# Mutating a minibinder against the chaperone TorD

The target was the molecular chaperone TorD from Gammaproteobacteria, possibly a single domain of it: MGGLLGLPGDESLPLLEELSRRHPWLAPAVAELSALPLDQWQGEYTRLFVNDRPRTRCPPFESAYRGGSMDGPAGTEVAALYRRAGLGAEAMPPDYLGTELECAAFLLERGETALLRELRREHLARWVPRFATDLREAAGLRLYRLLGERLALLFDGDGGAA

The starting design was a 92-residue minibinder: DDRYTQFIAYNWRFPDSDDYFNIFFFEDEDGNVYTASVEISEDEYENADGTTVEVEDEDGNTYTVYVPFDNDYTSEDYKRLRKVQKKSLRRL

Predicted structure:
Amino acid sequence: MGGLLGLPGDESLPLLEELSRRHPWLAPAVAELSALPLDQWQGEYTRLFVNDRPRTRCPPFESAYRGGSMDGPAGTEVAALYRRAGLGAEAMPPDYLGTELECAAFLLERGETALLRELRREHLARWVPRFATDLREAAGLRLYRLLGERLALLFDGDGGAA
Amino acid sequence: DDRYTQFIAYNWRFPDSDDYFNIFFFEDEDGNVYTASVEISEDEYENADGTTVEVEDEDGNTYTVYVPFDNDYTSEDYKRLRKVQKKSLRRL
């Protein structure tokens, strides 16, 4: 799931088609993207997540939503959680959405319930609902609107108290 | 310095701040990836086409690299980004 929020490549549409067989809510995205050149899909990714004027609509980093600066503790905290899970962040900042989601998948696969709950409660739930709102409002492609809706649903029960 | 090639730049602005935050990604000639980040005033971002950042190698040496704020990313730049995103975590 986190891979769908990364930059699309030549293999992305076949993978999305395969995923849509198990996740039929992705079917409208497959239909739209089948008719779209890859460079336009990549252009939409860039506009949404990387760089746009006057500002990037959906920066995919926890620090962008939790801290007022990069000196905030989000990256340090999540990097420490990765080390407790036996993982280390590489070139992407540790608070990148894809990295947090990849760790969540790893913890789920390993049955590390306590660490997964901590990652969700102390990190993902604190910013992903706002990211999902931004994504749903800014996306021009159905894939990203659907992913924004899905992300919002994943945290709806947790965010009810906040 | 020309030993580092910038291939992508993430940029954002906090809602109540005039400053922009940028994370620049670089690849050296051996394929190693480095990052550098900077907070940039709104005035600098609007009135310049780039800035300089320092990149530190694994030996502690620093190099000054000029980076543009806006870039027309090539297919190769995107391939580099995909590679970095796919390998964001490793087992220790």
């Amino acid at each position: 799931m986190g891979g769908l929020l990364g930059l699309p490549g030549d293999e992305s549409l076949p993978l999305l088609e395969e995923l849509s067989r198990r996740h039929p809510w992705l079917a409208p995205a497959v239909a739209e993207l089948s008719a779209l050149p890859l460079d336009q899909w990549q252009g939409e990714y860039t506009r949404l997540f990387v760089n746009d004027r006057p500002r990037t609509r959906c920066p995919p980093f926890e620090s962008a939503y939790r801290g007022g600066s990069m000196d905030g503790p989000a990256g340090t905290e999540v990097a420490a959680l990765y080390r407790r899970a036996g993982l280390g962040a590489e070139a992407m900042p540790p608070d990148y959405l894809g990295t947090e989601l990849e760790c969540a998948a790893f913890l789920l696969e390993r049955g590390e319930t306590a660490l997964l709950r901590e990652l969700r409660r102390e990190h993902l739930a604190r910013w992903v609902p706002r990211f999902a709102t931004d994504l749903r409002e800014a996306a021009g492609l159905r894939l990203y609107r659907l992913l924004g809706e899905r992300l919002a649903l994943l945290f709806d029960g947790d965010g009810g108290a906040a | 310095d020309d030993r580092y090639t910038q291939f992508i730049a993430y940029n954002w602005r906090f809602p109540d701040s005039d400053d922009y935050f940028n994370i620049f990604f670089f690849e050296d000639e051996d394929g190693n990836v480095y990052t550098a980040s900077v907070e940039i005033s709104e005035d600098e971002y609007e009135n310049a086409d780039g800035t300089t950042v320092e990149v530190e190698d694994e030996d502690g040496n620093t190099y000054t690299v000029y980076v543009p704020f806006d870039n027309d990313y090539t297919s190769e730049d995107y391939k580099r980004l995909r590679k970095v995103q796919k390998k964001s975590l490793r087992r220790l």

The site had three main parts. The binder's first strand and nearby residues lay along the target's F49 to M70, a stretch mixing nonpolar side chains with a polar loop. The binder's second helix faced the target's L7, E11 and Y45. Its tail ran beside the target's short strand at L87 to A89 and reached T99, E102 and C103.

All structures and binding effects described here were computed, not measured in a laboratory. Each mutant was built on the best design so far, called the parent, and compared with it.

## Y10F

Y10F, placed in the parent, left predicted binding about where it was. On the binder's first strand, Y10 had rested against the target's F49, V50, P60 and F61 and hydrogen-bonded to the target's Y45. Phenylalanine lost that bond but kept the nonpolar contacts, suggesting that the hydroxyl was dispensable. The parent retained tyrosine.

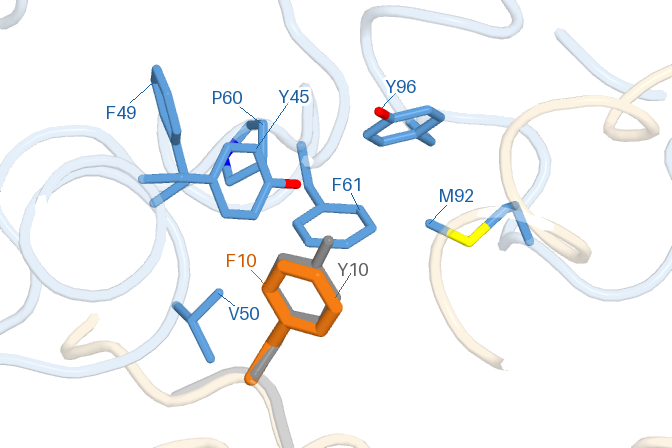
Y10F near the target's Y45, F49, V50, P60 and F61, with the old side chain gray, the new one orange and target residues blue. In every panel, a dashed line is a polar contact in that particular model; only those that persist from model to model count as bonds in the text.

## L81E

L81E likely made a far poorer binder than the parent. L81, in the second helix, had leaned against the target's L7, and with glutamate the complex could not be modelled reliably. A charged group is costly to shield from water and probably suited this nonpolar neighbor badly. Leucine stayed.

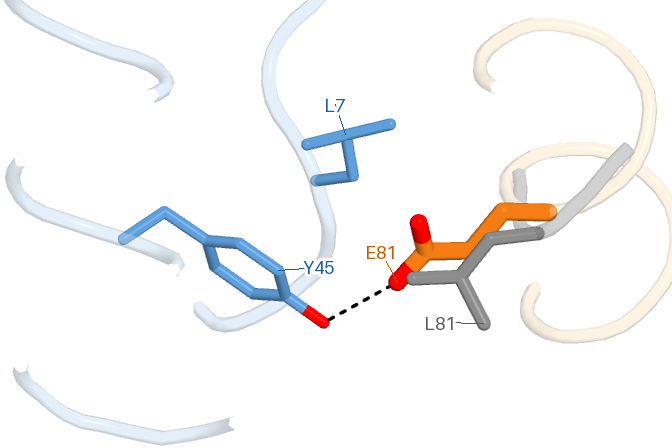
L81E beside the target's L7 and Y45.

## R82M

With R82M, predicted binding remained essentially unchanged. R82, also in the second helix, had touched the target's L7, P8 and G9, hydrogen-bonded to S12 and the L7 backbone, and formed a salt bridge with E11. Methionine kept only the contacts with L7 and G9, while the binder's D70 gained a hydrogen bond to the target's N51. Arginine's polar bonds apparently added little net benefit, or their loss was offset. The mutation was not adopted.

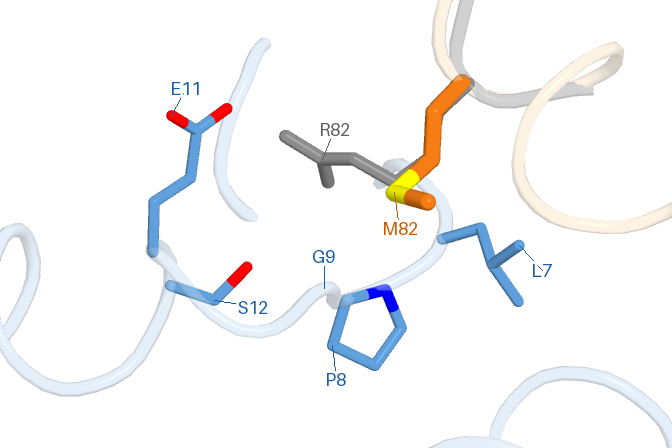
R82M with the target's L7, P8, G9, E11 and S12.

## Y10L

Putting Y10L into the parent shifted predicted binding sharply for the worse. No dependable binding arrangement emerged to replace tyrosine's fit against the target's F49, V50, P60 and F61. Since phenylalanine had been tolerated, the patch seemed to need a broad aromatic ring, which a smaller, branched hydrocarbon could not mimic. Y10 remained.

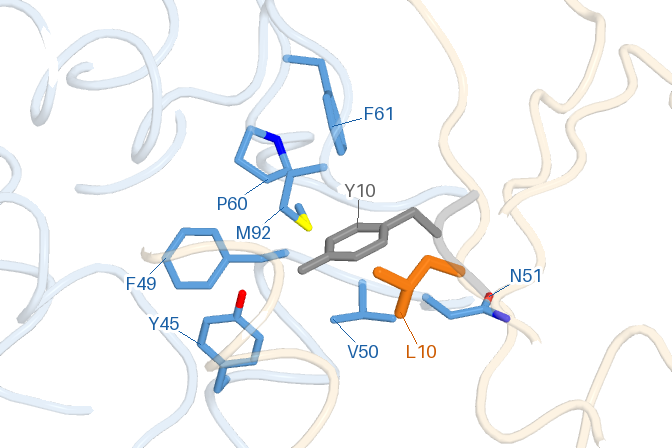
Y10L, laid onto the earlier design's pose, near the target's F49, V50, P60 and F61.

## Q85P

The Q85P mutant was likely a much weaker binder than its parent. From the second helix, Q85 had touched the target's G6 and Y96 and hydrogen-bonded to Y45, Y96 and the L7 backbone. The mutant could not be placed on the target with confidence. Proline cannot make those side-chain bonds and also disrupts helices, so either effect could have been responsible. Glutamine was retained.

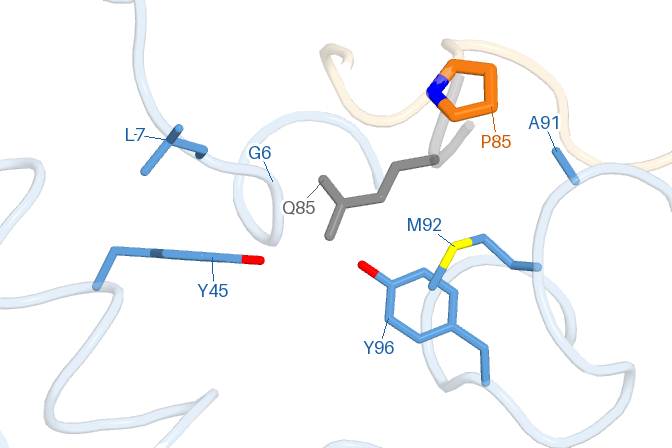
Q85P among the target's G6, L7, Y45 and Y96.

## S88P

Relative to the parent, S88P improved predicted binding. S88, in the loop after the second helix, had touched the target's M92 and hydrogen-bonded to T99 and E102. Proline gave up those interactions but still nestled against T99 and E102 and kept the backbone hydrogen bond with the target's E90.

The contacts alone did not explain the gain. One possibility is that proline's ring held the loop in a shape suited to binding. This mutant became the parent.

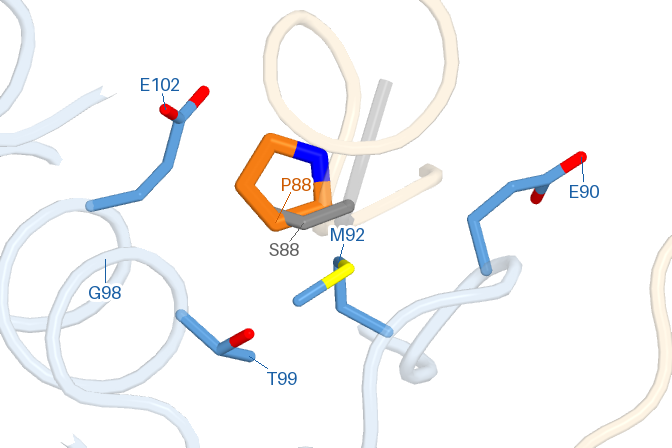
S88P near the target's E90, M92, T99 and E102.

## Y10V/R13I

Introducing Y10V/R13I moved predicted binding strongly in the unfavorable direction. Where tyrosine had spanned the target's F49, V50, P60 and F61, valine reached only V50. In the following loop, the binder's R13 had just grazed the target's R55, and isoleucine settled against it. The binder's F14 also lost contact with the target's A64.

Losing the ring was a plausible cause, given Y10L, although the two mutations were not separated. Neither was kept.

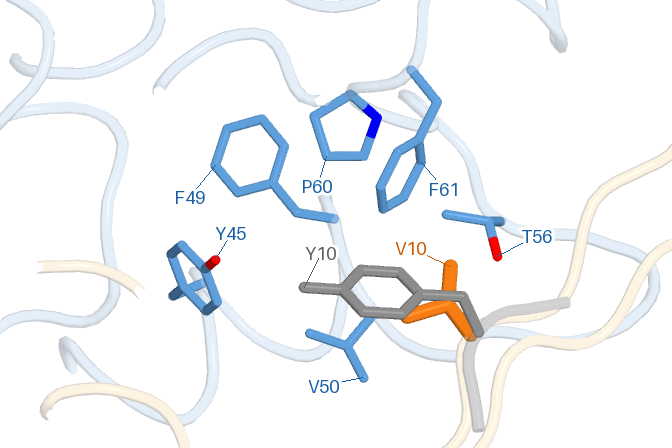
Y10V with the target's F49, V50, P60 and F61.

## T35Y

T35Y gave what was likely a far worse binder than the parent. T35, on the third strand, had only brushed the target's A91, and the mutant yielded no trustworthy model of the complex. So light a contact did not account for the drop, though the bulky ring may have crowded the interface or disturbed the binder's fold. Threonine stayed.

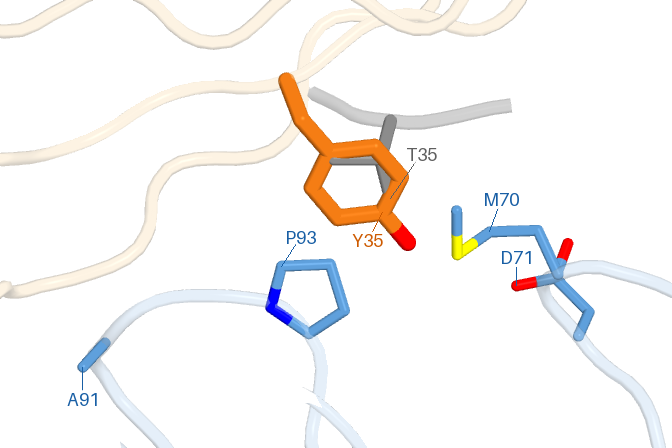
T35Y near the target's M70, D71, A91 and P93.

## A9S/N22F

With A9S/N22F, predicted binding improved greatly over the parent. On the first strand, A9 had scarcely met the target's V50, whereas serine hydrogen-bonded to the target's N51. On the second strand, N22 had no consistent target contact, and phenylalanine only skimmed N51.

Nearby, the binder's N11 gained hydrogen bonds to the backbone of the target's D52 and P54, and Y10 reached the target's M92. The binder's Y20 lost its bond to the P54 backbone, and Q85 lost close contact with the target's Y96. The first strand may have seated better against the polar loop, but neither mutation could be credited alone. Both were carried into the new parent.

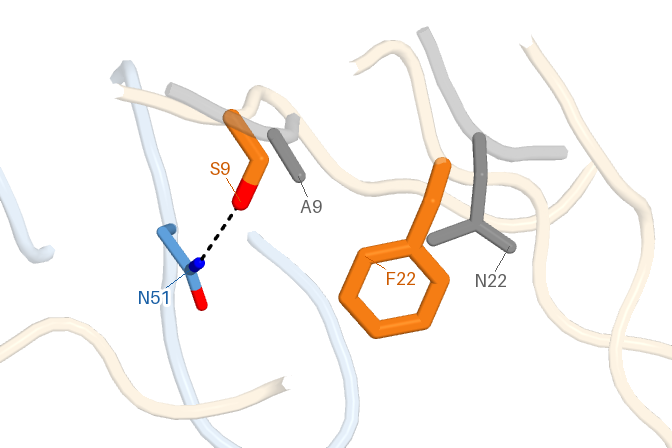
A9S/N22F around the target's N51.

## R90P

Added to the parent, R90P made little difference to predicted binding. In the tail strand, R90 had formed a salt bridge with the target's E90 and a backbone hydrogen bond with G88. Proline lost the bridge, kept the backbone bond and lay against the target's G88 and A89.

Neighboring contacts shifted: the binder's P88 lost its backbone bond with E90, while L89 gained a bond to the target's E102. The salt bridge thus appeared replaceable. The parent kept arginine.

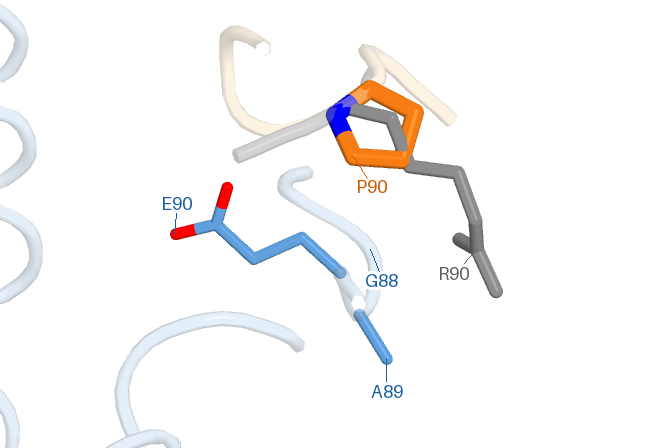
R90P alongside the target's G88, A89 and E90.

## Y10N

Y10N likely left the design a much poorer binder than the parent. Asparagine hydrogen-bonded to the backbone of the target's F49 and V50 and still touched V50 and F61, but it lost tyrosine's nonpolar contacts with F49, P60 and M92. New polar bonds apparently could not substitute for a ring covering this patch, in keeping with the leucine and valine mutants. Tyrosine was retained.

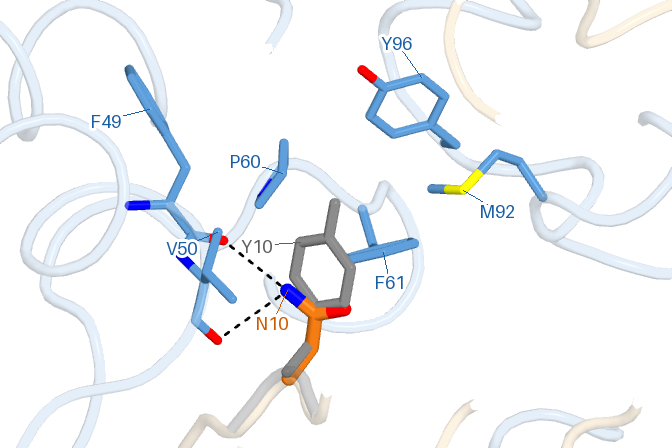
Y10N among the target's F49, V50, P60, F61 and M92.

## Y78R/L89F

Compared with the parent, predicted binding deteriorated severely with Y78R/L89F. In the second helix, Y78 had rested on the target's L7 and Q42 and hydrogen-bonded to T46. Arginine kept L7, lost T46, hydrogen-bonded to Q42 and formed a salt bridge with D39. In the tail, phenylalanine kept leucine's contacts with the target's Y82, L87, T99, E102 and C103, and added A89.

Farther away, the binder's N11 and N71 lost hydrogen bonds to the target's polar loop. Either substitution might have unsettled the overall fit, and both were dropped.

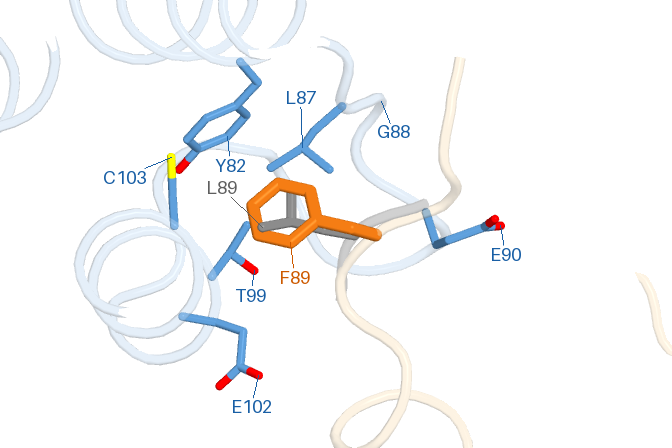
L89F with the target's Y82, L87, T99, E102 and C103.

## N11R

N11R, once in the parent, shifted predicted binding far in the wrong direction. On the first strand, N11 had made backbone hydrogen bonds with the target's V50 and T56, while its side chain bonded to N51 and the backbone of D52 and P54. Arginine kept the V50 bond and part of the bonding to T56, but lost those side-chain bonds. The binder's S9 also released N51. Arginine was probably too long to reproduce the compact amide's fit, and asparagine stayed.

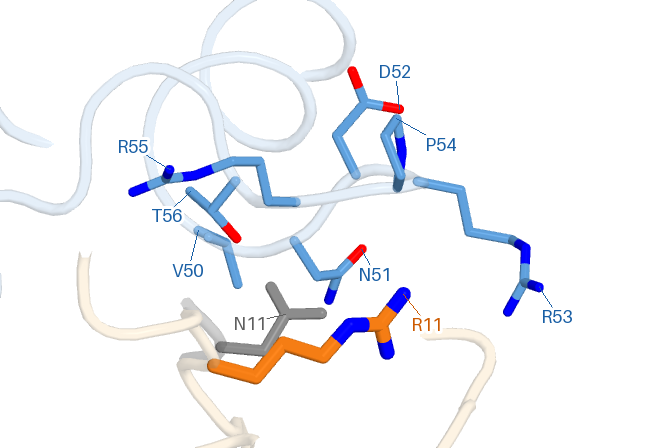
N11R beside the target's V50 to T56.

## N11S

The N11S mutant was likely a poorer binder than the parent, though by a smaller margin than N11R. Serine kept hydrogen bonds with the target's V50, N51 and T56 but lacked asparagine's bonds to the D52 and P54 backbone. Again, the binder's S9 lost its bond to N51. A small polar side chain seemed to do part of the job, with asparagine's reach needed for the rest. The parent was unchanged.

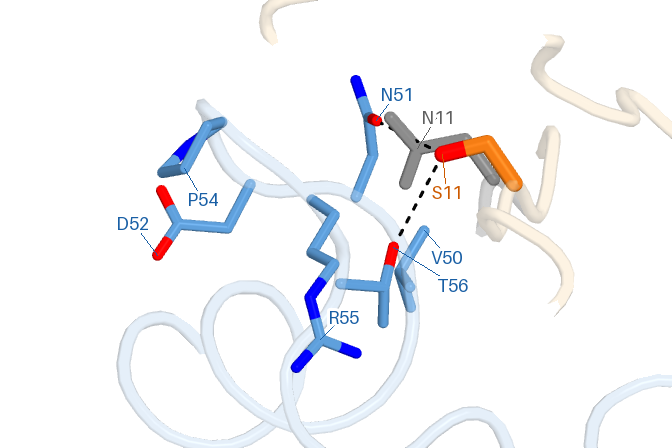
N11S near the target's V50, N51, D52, P54 and T56.

## L81F

With L81F, predicted binding fell far below the parent's. Phenylalanine kept leucine's contact with the target's L7 and extended to Y45 and V50, but the binder's F69 and N71 lost their hydrogen bonds with the target's N51. The larger ring may have wedged neighboring parts of the interface apart. Together with L81E, this suggested that both size and nonpolar character mattered here. Leucine was kept.

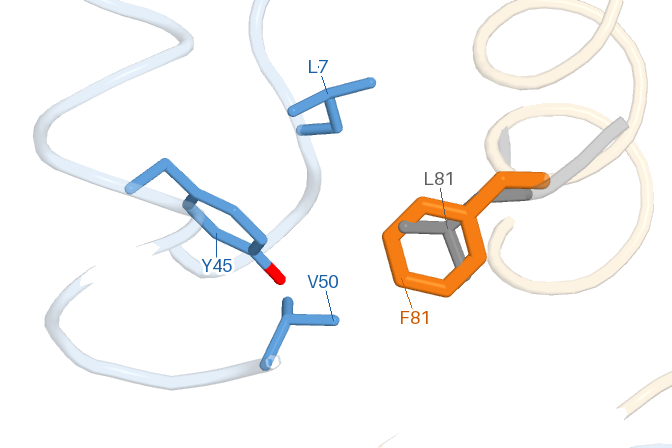
L81F with the target's L7, Y45 and V50.

## The resulting design

The best design carried A9S/N22F/S88P: DDRYTQFISYNWRFPDSDDYFFIFFFEDEDGNVYTASVEISEDEYENADGTTVEVEDEDGNTYTVYVPFDNDYTSEDYKRLRKVQKKPLRRL

It was predicted to bind far better than the starting design, and its interface was modelled with confidence.

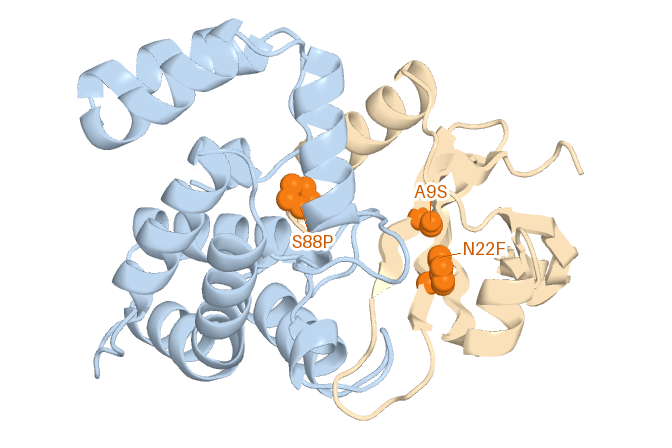
The whole final complex, with the target pale blue, the binder pale orange and side chains differing from the start as orange spheres.

## What TorD wants from a binder

The predictions favored a first strand with an aromatic ring at binder position 10, covering the target's F49, V50, P60 and F61, and asparagine at 11, bonding into the N51 to T56 loop. Serine at 9 and phenylalanine at 22 were favored as a pair.

In the second helix, they favored leucine at 81 against the target's L7, and glutamine over proline at 85, near the target's Y45 and Y96. Proline suited the loop at 88. The salt bridges from binder positions 82 and 90 each appeared expendable.

The predictions argued against nonaromatic residues at 10, arginine or serine at 11, glutamate or phenylalanine at 81, tyrosine at 35, and the Y78R/L89F combination. Extra local contacts offered no predicted benefit when the hydrogen bonds around the target's N51 weakened along with them.